Target, a DUF3795 domain-containing protein from Muribaculaceae (possibly one domain of it): MEKKDCAAGANCCLECGEPLSGRCDKKFCGDYCRNAYNNRLHVSERRLMEGVNRKLAKNHKVLEKAAGPWSRLSELEKEGFAKSFFTGCRGYGICRTYECYDIRYRIAFGYLMKL

Starting antibody Fv: VH: EVQLQQSGPELVQPGASVKISCKTSGYTFTKYFVHWVKQSHGKSLEWIGGIYPGYGLSSYKQSFKDKATLTVDKSSSTAYMELNSLTSEDSAVYYCATELFNYWGQGTLVTVSA VL: DILLTQSPAILSVSPGERVSFSCRASQSVENYLHWFQQRINGSPRLLIEYASDLQSGIPSRFSGSGSGTDFTLTINSVESEDIADYYCQQISEDTVTFGSGTKLEIK

Binder residues carry H: for the heavy chain or L: for the light chain, target residues have no prefix, and numbering is sequential along each chain. All structures and effects on binding described here come from computational prediction, not from experiments.

The site combines strand residues Trp70, Tyr98, Arg106, Ile107, Ala108, Tyr111 and Met113 with loop residues Pro69, Lys83, Tyr92 to Arg96, Phe109 and Gly110. In the starting design, Phe109 sits among H:Phe33, H:His35, H:Trp47, H:Ser59 and L:Val96. CDR-H2 covers Pro69, Trp70, Tyr111 and Met113, while CDR-H3 and the light chain meet the stretch from Tyr92 to Arg96. This design is the initial reference, and each variant is built on and compared with the reference of the moment.

The first variant combines H:Ser58 to Ile in CDR-H2, L:Tyr32 to Ser in CDR-L1 and L:Glu93 to Gln in CDR-L3. Predicted affinity is higher, and this becomes the reference. H:Ile58 keeps the backbone hydrogen bond to Tyr111. L:Ser32 gives up the tyrosine's hydrogen bond to Arg96 and only grazes Gly93. L:Gln93 loses the salt bridge with Lys83 but keeps its hydrogen bonds to Tyr98 and the Phe109 backbone, adding a backbone bond to Gly110 and contact with Ile107. L:Ile91 also reaches Phe109. A closer fit of CDR-L3 may help, but no single swap can be credited.

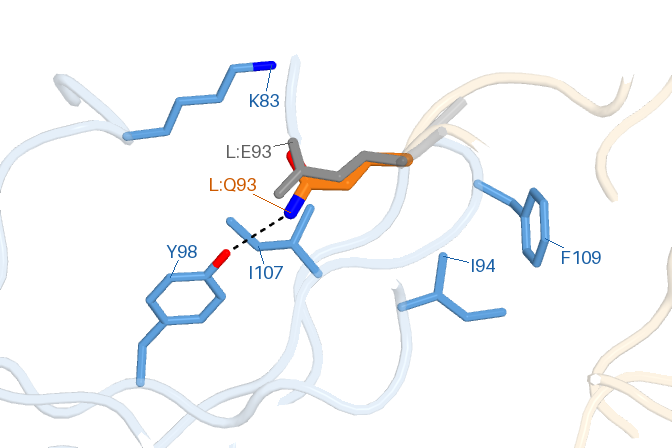
L:Glu93 to Gln near Lys83, Tyr98, Ile107 and Phe109, with the old side chain in gray, the new one in orange and target residues in blue. Here and below, any dashes link polar atoms that lie close in one sampled model; the text counts only contacts that most of the models share.

L:Asp94 to Glu, in CDR-L3, leaves predicted affinity about the same, so the reference stays. The aspartate only brushes Phe109 and Gly110, whereas the longer glutamate forms a salt bridge with Lys83. The new charge pair may earn little because both partners must shed water and lose flexibility to form it.

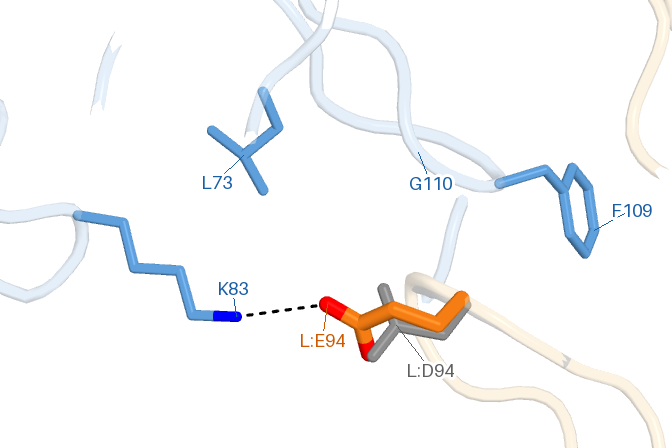
L:Asp94 to Glu, shown with Lys83, Phe109 and Gly110.

H:Phe33 to Leu, in CDR-H1, is predicted to weaken binding sharply. The phenylalanine lies against Ala108 and Phe109, and with leucine the complex cannot be modelled reliably. Leucine is also hydrophobic, so the position probably needs the size and flat face of an aromatic ring. The swap is dropped.

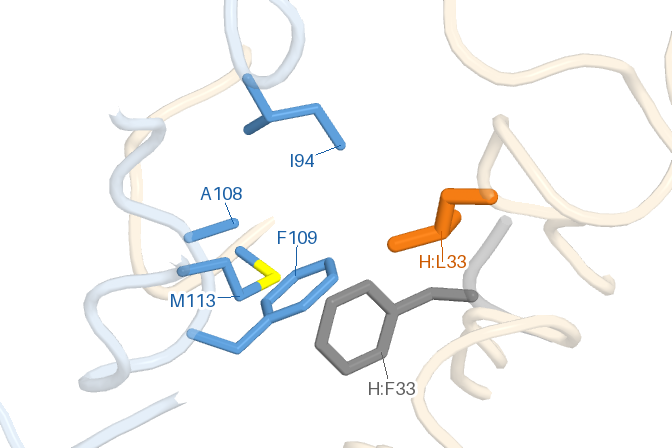
H:Phe33 to Leu, shown with Ile94, Ala108, Phe109 and Met113.

With H:Glu99 to Trp in CDR-H3, predicted affinity is lower, and the glutamate stays. The salt bridge with Arg106 gives way to nonpolar contact with Ile94. L:Gln93 gains a hydrogen bond to Lys83 but loses its backbone bond to Gly110, and L:Ile91 leaves Phe109. These shifts suggest that the bulky indole disturbs the fit, possibly adding to the cost of the lost charge.

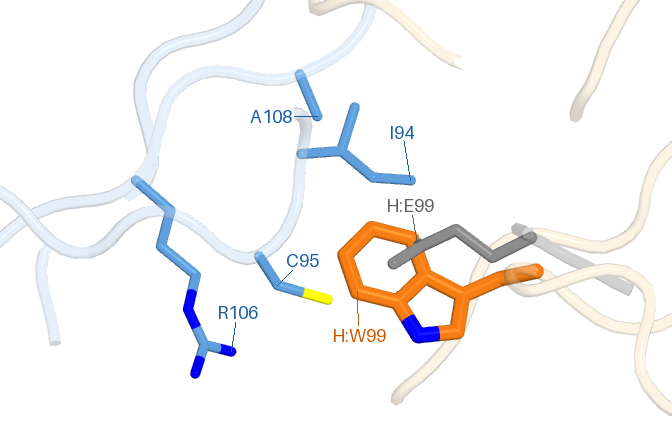
H:Glu99 to Trp, shown with Ile94, Cys95, Arg106 and Ala108.

Swapping H:Leu57 to Ser in CDR-H2 makes predicted affinity much lower. Leucine spans Trp70, Tyr111 and Met113, while serine reaches the aromatic residues but not the methionine. H:Tyr52 also loses Met113, and framework residue H:Trp47 loses Phe109. A small polar side chain apparently leaves this hydrophobic patch underfilled and loosens its surroundings. The reference is unchanged.

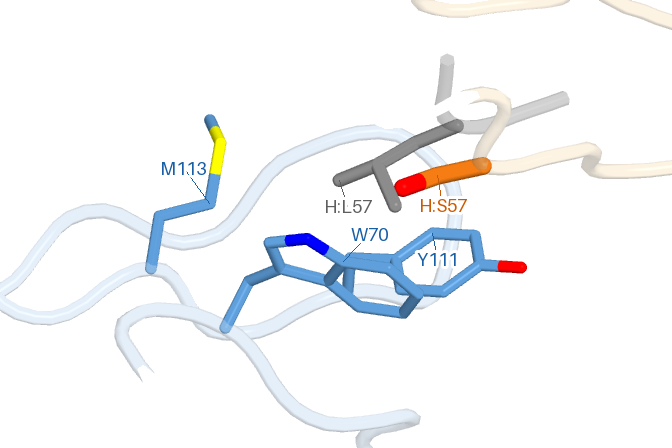
H:Leu57 to Ser, shown with Trp70, Tyr111 and Met113.

H:Phe33 to Trp is predicted to strengthen binding and is carried forward in a new reference. The indole retains Ala108 and Phe109 and extends to Tyr111. Elsewhere, H:Tyr55 picks up Met113 and L:Gln93 forms a hydrogen bond to Lys83. Together with the leucine result, this suggests that a broader aromatic face fills the space beside the target's Ala108 to Tyr111 turn more completely.

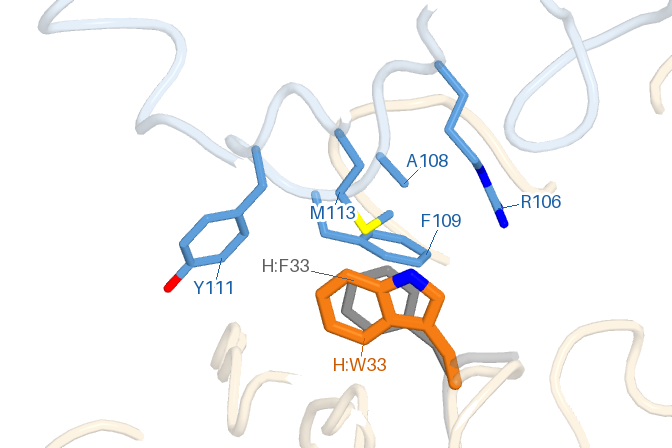
H:Phe33 to Trp, shown with Ala108, Phe109, Tyr111 and Met113.

L:Ser32 to Asp has little effect on predicted affinity and is not kept. Both short side chains sit at the fringe of Tyr92 and Gly93. The added negative charge finds no partner, which probably explains the indifference.

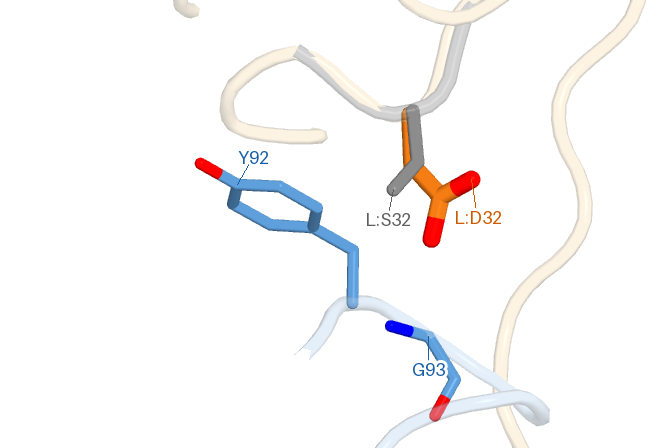
L:Ser32 to Asp, shown with Tyr92 and Gly93.

The next variant joins H:Trp33 to Phe with H:Tyr55 to Asp and H:Ile58 to Thr, both in CDR-H2. Predicted affinity is far lower, and the reference holds. H:Phe33 touches Trp70 and Phe109 but no longer Ala108 or Tyr111. H:Asp55 hardly meets Trp70, where tyrosine covered Pro69, Trp70 and Met113. H:Thr58 keeps the backbone bond to Tyr111. H:Tyr52 gains Trp70, but H:Leu57 loses Met113 and L:Gln93 loses Lys83. Reduced aromatic cover on a nonpolar surface is a plausible cause, though the swaps are not separated here.

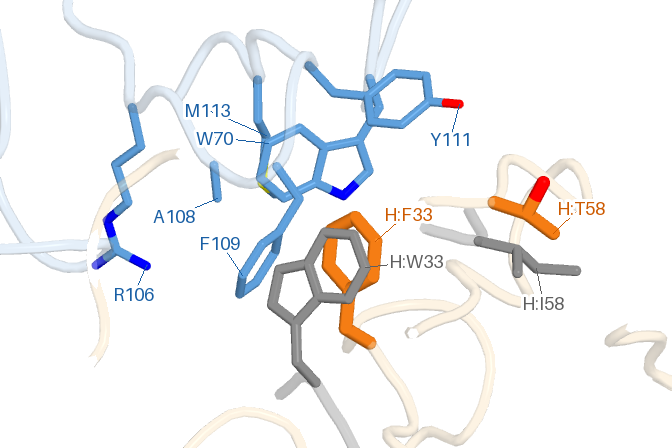
H:Trp33 to Phe and H:Ile58 to Thr, shown with Trp70, Ala108, Phe109, Tyr111 and Met113.

H:Ile58 to Thr on its own leaves predicted affinity essentially level, and isoleucine stays. Either residue bonds to Tyr111 through the backbone, so the side chain seems to matter little. This points to the swaps at H:33 and H:55 as the likelier source of the preceding loss.

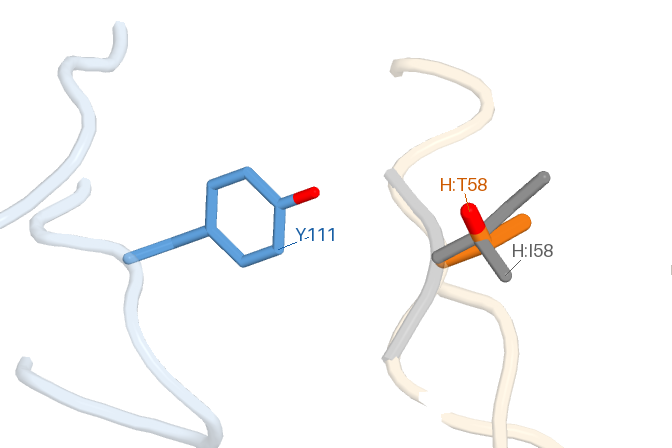
H:Ile58 to Thr, shown with Tyr111.

H:Trp33 to Ile, together with L:Asp94 to Trp and L:Thr95 to Trp in CDR-L3, is predicted to weaken binding severely. No dependable bound structure emerges, and the variant is set aside. The ring that met Ala108, Phe109 and Tyr111 is gone, and large indoles replace small residues that only skimmed Phe109. The result echoes leucine at H:33, but crowding in CDR-L3 could also contribute.

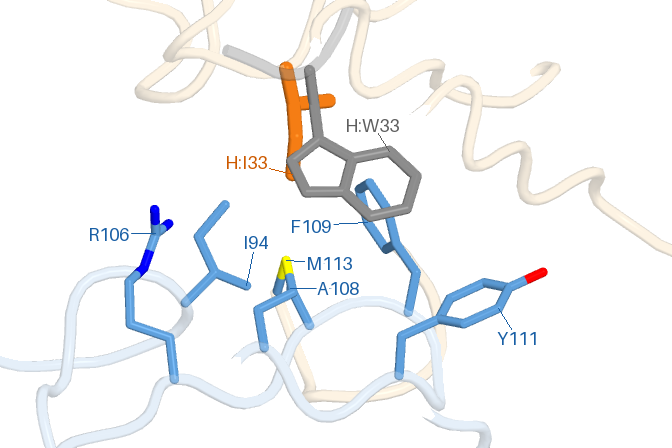
H:Trp33 to Ile, shown with Ala108, Phe109, Tyr111 and Met113.

For H:Trp33 to Phe combined with H:Leu100 to Pro in CDR-H3 and L:Gln93 to Glu, predicted affinity is much lower. H:Phe33 loses Tyr111, and proline makes only glancing contact with Cys95, where leucine rested. L:Glu93 forms a salt bridge with Lys83 and keeps the Phe109 backbone bond, but lets go of Gly93, Ile94, Tyr98 and Ile107. L:Tyr50 gains a hydrogen bond to the Gly93 backbone. Proline may constrain CDR-H3 awkwardly, although its share of the loss is unknown. None of the swaps is kept.

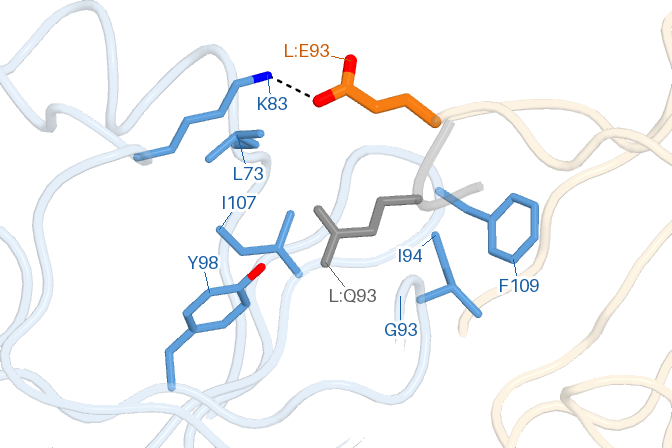
L:Gln93 to Glu, shown with Lys83, Gly93, Ile94, Tyr98, Ile107 and Phe109.

H:Ile58 to His and H:Ser59 to Arg in CDR-H2, with L:Asn31 to Phe in CDR-L1, produce no clear change in predicted affinity. The backbone bond from H:58 to Tyr111 survives again. H:Arg59 stays against Phe109 but lacks the serine's hydrogen bond to its backbone, while L:Phe31 settles against Tyr92, which asparagine scarcely reached. The gain and loss may cancel, or both may be minor. The reference stands.

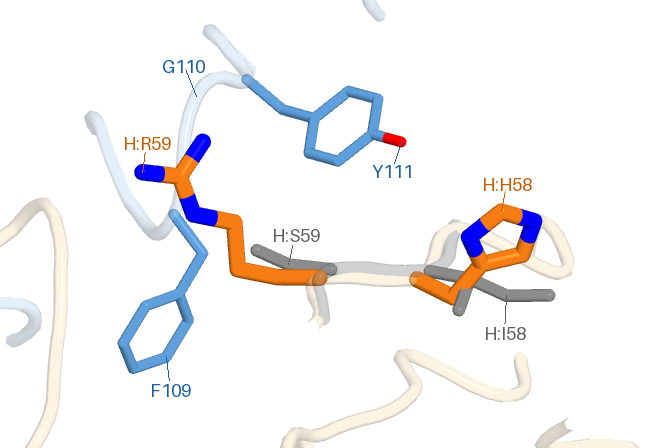
H:Ser59 to Arg and H:Ile58 to His, shown with Phe109, Gly110 and Tyr111.

With L:Gln93 to Glu alone, predicted affinity is about the same, and glutamine is retained. Glutamate turns the hydrogen bond to Lys83 into a salt bridge and preserves Tyr98, Ile107 and the Phe109 backbone bond, while losing Gly93 and Ile94. The position seems to accept either polar group at this length. The swap is therefore unlikely to explain by itself the large drop seen alongside H:Phe33 and H:Pro100.

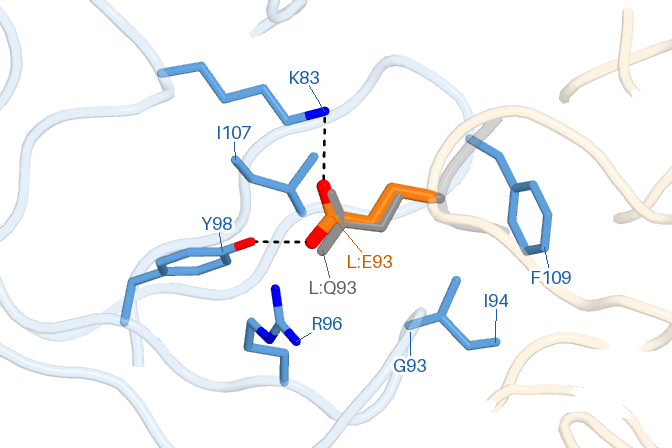
L:Gln93 to Glu, shown with Lys83, Tyr98, Ile107 and Phe109.

Another variant carries H:Tyr55 to Phe, H:Glu99 to Gln and L:Asn31 to Gln. Predicted affinity holds roughly steady, and the reference stays. H:Phe55 still covers Pro69, Trp70 and Met113, suggesting that the ring matters more than the hydroxyl. H:Gln99 keeps contact with Ile94 without the Arg106 salt bridge, and L:Gln31 reaches Tyr92. Unless the other swaps compensate, that bridge is dispensable, which would make bulk the likelier problem with tryptophan at H:99.

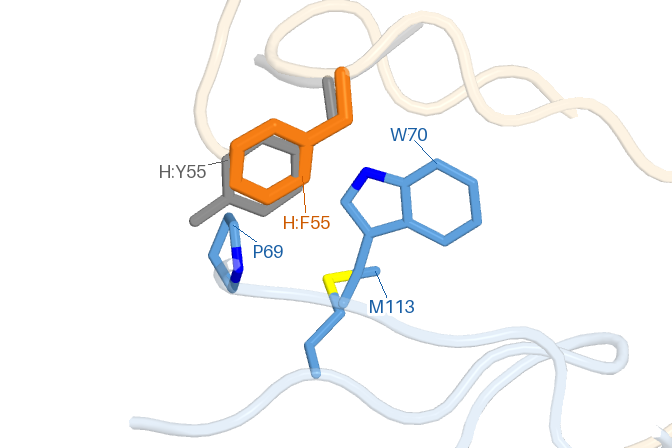
H:Tyr55 to Phe, shown with Pro69, Trp70 and Met113.

Combining H:Trp33 to Phe, H:Leu57 to Ile and L:Gln93 to Glu is predicted to weaken binding greatly, so the variant is dropped. H:Phe33 retains only Phe109, losing Ala108 and Tyr111. H:Ile57 keeps the leucine's partners. L:Glu93 pairs with Lys83, holds Tyr98 and Ile107, and makes backbone bonds to Phe109 and Gly110, though it leaves Gly93 and Ile94. The smaller ring at H:33 is the main suspect, since that position was tested alone, but the swaps may amplify one another.

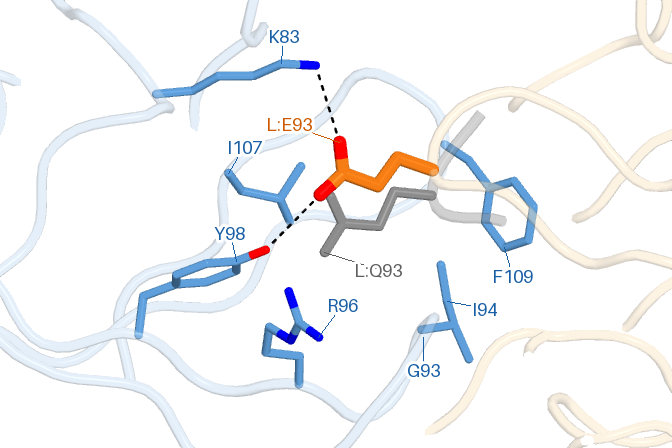
L:Gln93 to Glu, shown with Lys83, Gly93, Tyr98, Ile107 and Phe109.

H:Leu57 to Ile by itself makes no appreciable difference to predicted affinity, and leucine stays. Isoleucine spans Trp70, Tyr111 and Met113 just as leucine does, although L:Gln93 loses its bond to Lys83. Set beside the serine result, this suggests a need for hydrophobic volume with some freedom in branching. It also strengthens the case against H:Phe33 in the preceding variant.

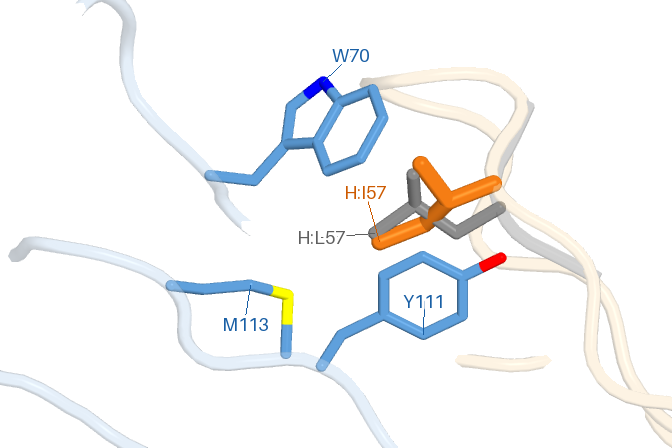
H:Leu57 to Ile, shown with Trp70, Tyr111 and Met113.

Predicted affinity is lower for H:Tyr55 to Val, which is not kept. Valine touches Trp70 but falls short of Pro69 and Met113. L:Glu30 gains contact with Tyr92, while H:Glu99 loses its salt bridge with Arg106 and L:Gln93 its bond to Lys83. As the phenylalanine and aspartate variants also suggest, this patch seems to need the reach of a ring.

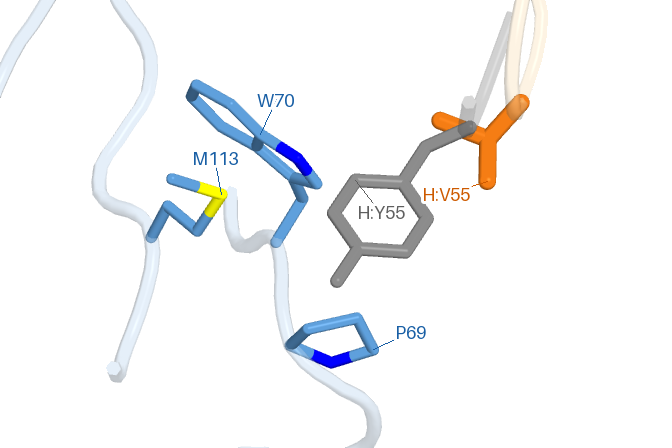
H:Tyr55 to Val, shown with Pro69, Trp70 and Met113.

The best design overall is the reference carrying H:Phe33 to Trp, H:Ser58 to Ile, L:Tyr32 to Ser and L:Glu93 to Gln. Its predicted affinity is higher than that of the start, and its interface is modelled with confidence.

Final Fv: VH: EVQLQQSGPELVQPGASVKISCKTSGYTFTKYWVHWVKQSHGKSLEWIGGIYPGYGLISYKQSFKDKATLTVDKSSSTAYMELNSLTSEDSAVYYCATELFNYWGQGTLVTVSA VL: DILLTQSPAILSVSPGERVSFSCRASQSVENSLHWFQQRINGSPRLLIEYASDLQSGIPSRFSGSGSGTDFTLTINSVESEDIADYYCQQISQDTVTFGSGTKLEIK

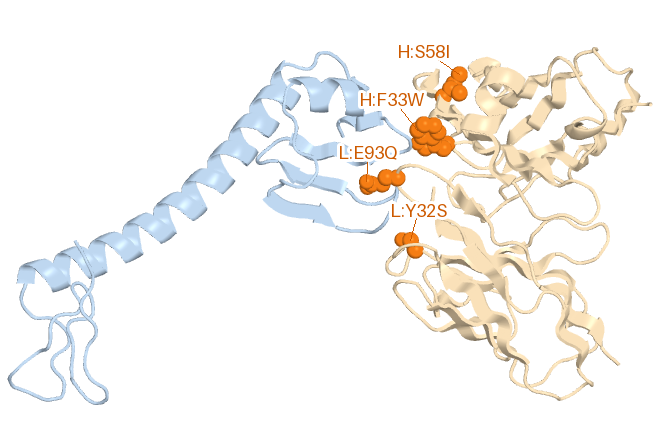
The final complex, with the target in pale blue, the binder in pale orange and side chains that differ from the start as orange spheres.

Against this target, the predictions favor broad hydrophobic cover of Ala108, Phe109, Tyr111 and Met113, extending to Pro69 and Trp70. H:33 does best with tryptophan, H:55 with tyrosine or phenylalanine, and H:57 with leucine or isoleucine. H:His35, H:Trp47 and L:Val96 surround Phe109 in the final model but were never varied. L:93 suits glutamine or glutamate, either of which can reach Lys83 and Tyr98 while its backbone pairs with Phe109. H:58 works through its backbone and tolerates varied side chains, and L:32 accepts serine or aspartate.

The predictions argue against aliphatic residues at H:33, short side chains at H:55, a small polar residue at H:57 and tryptophan at H:99. Proline at H:100 and paired tryptophans at L:94 and L:95 are suspect, though seen only in combinations. Adding a salt bridge to Lys83 brings no clear predicted gain, while filling the nonpolar surface beside Phe109 and Tyr111 does.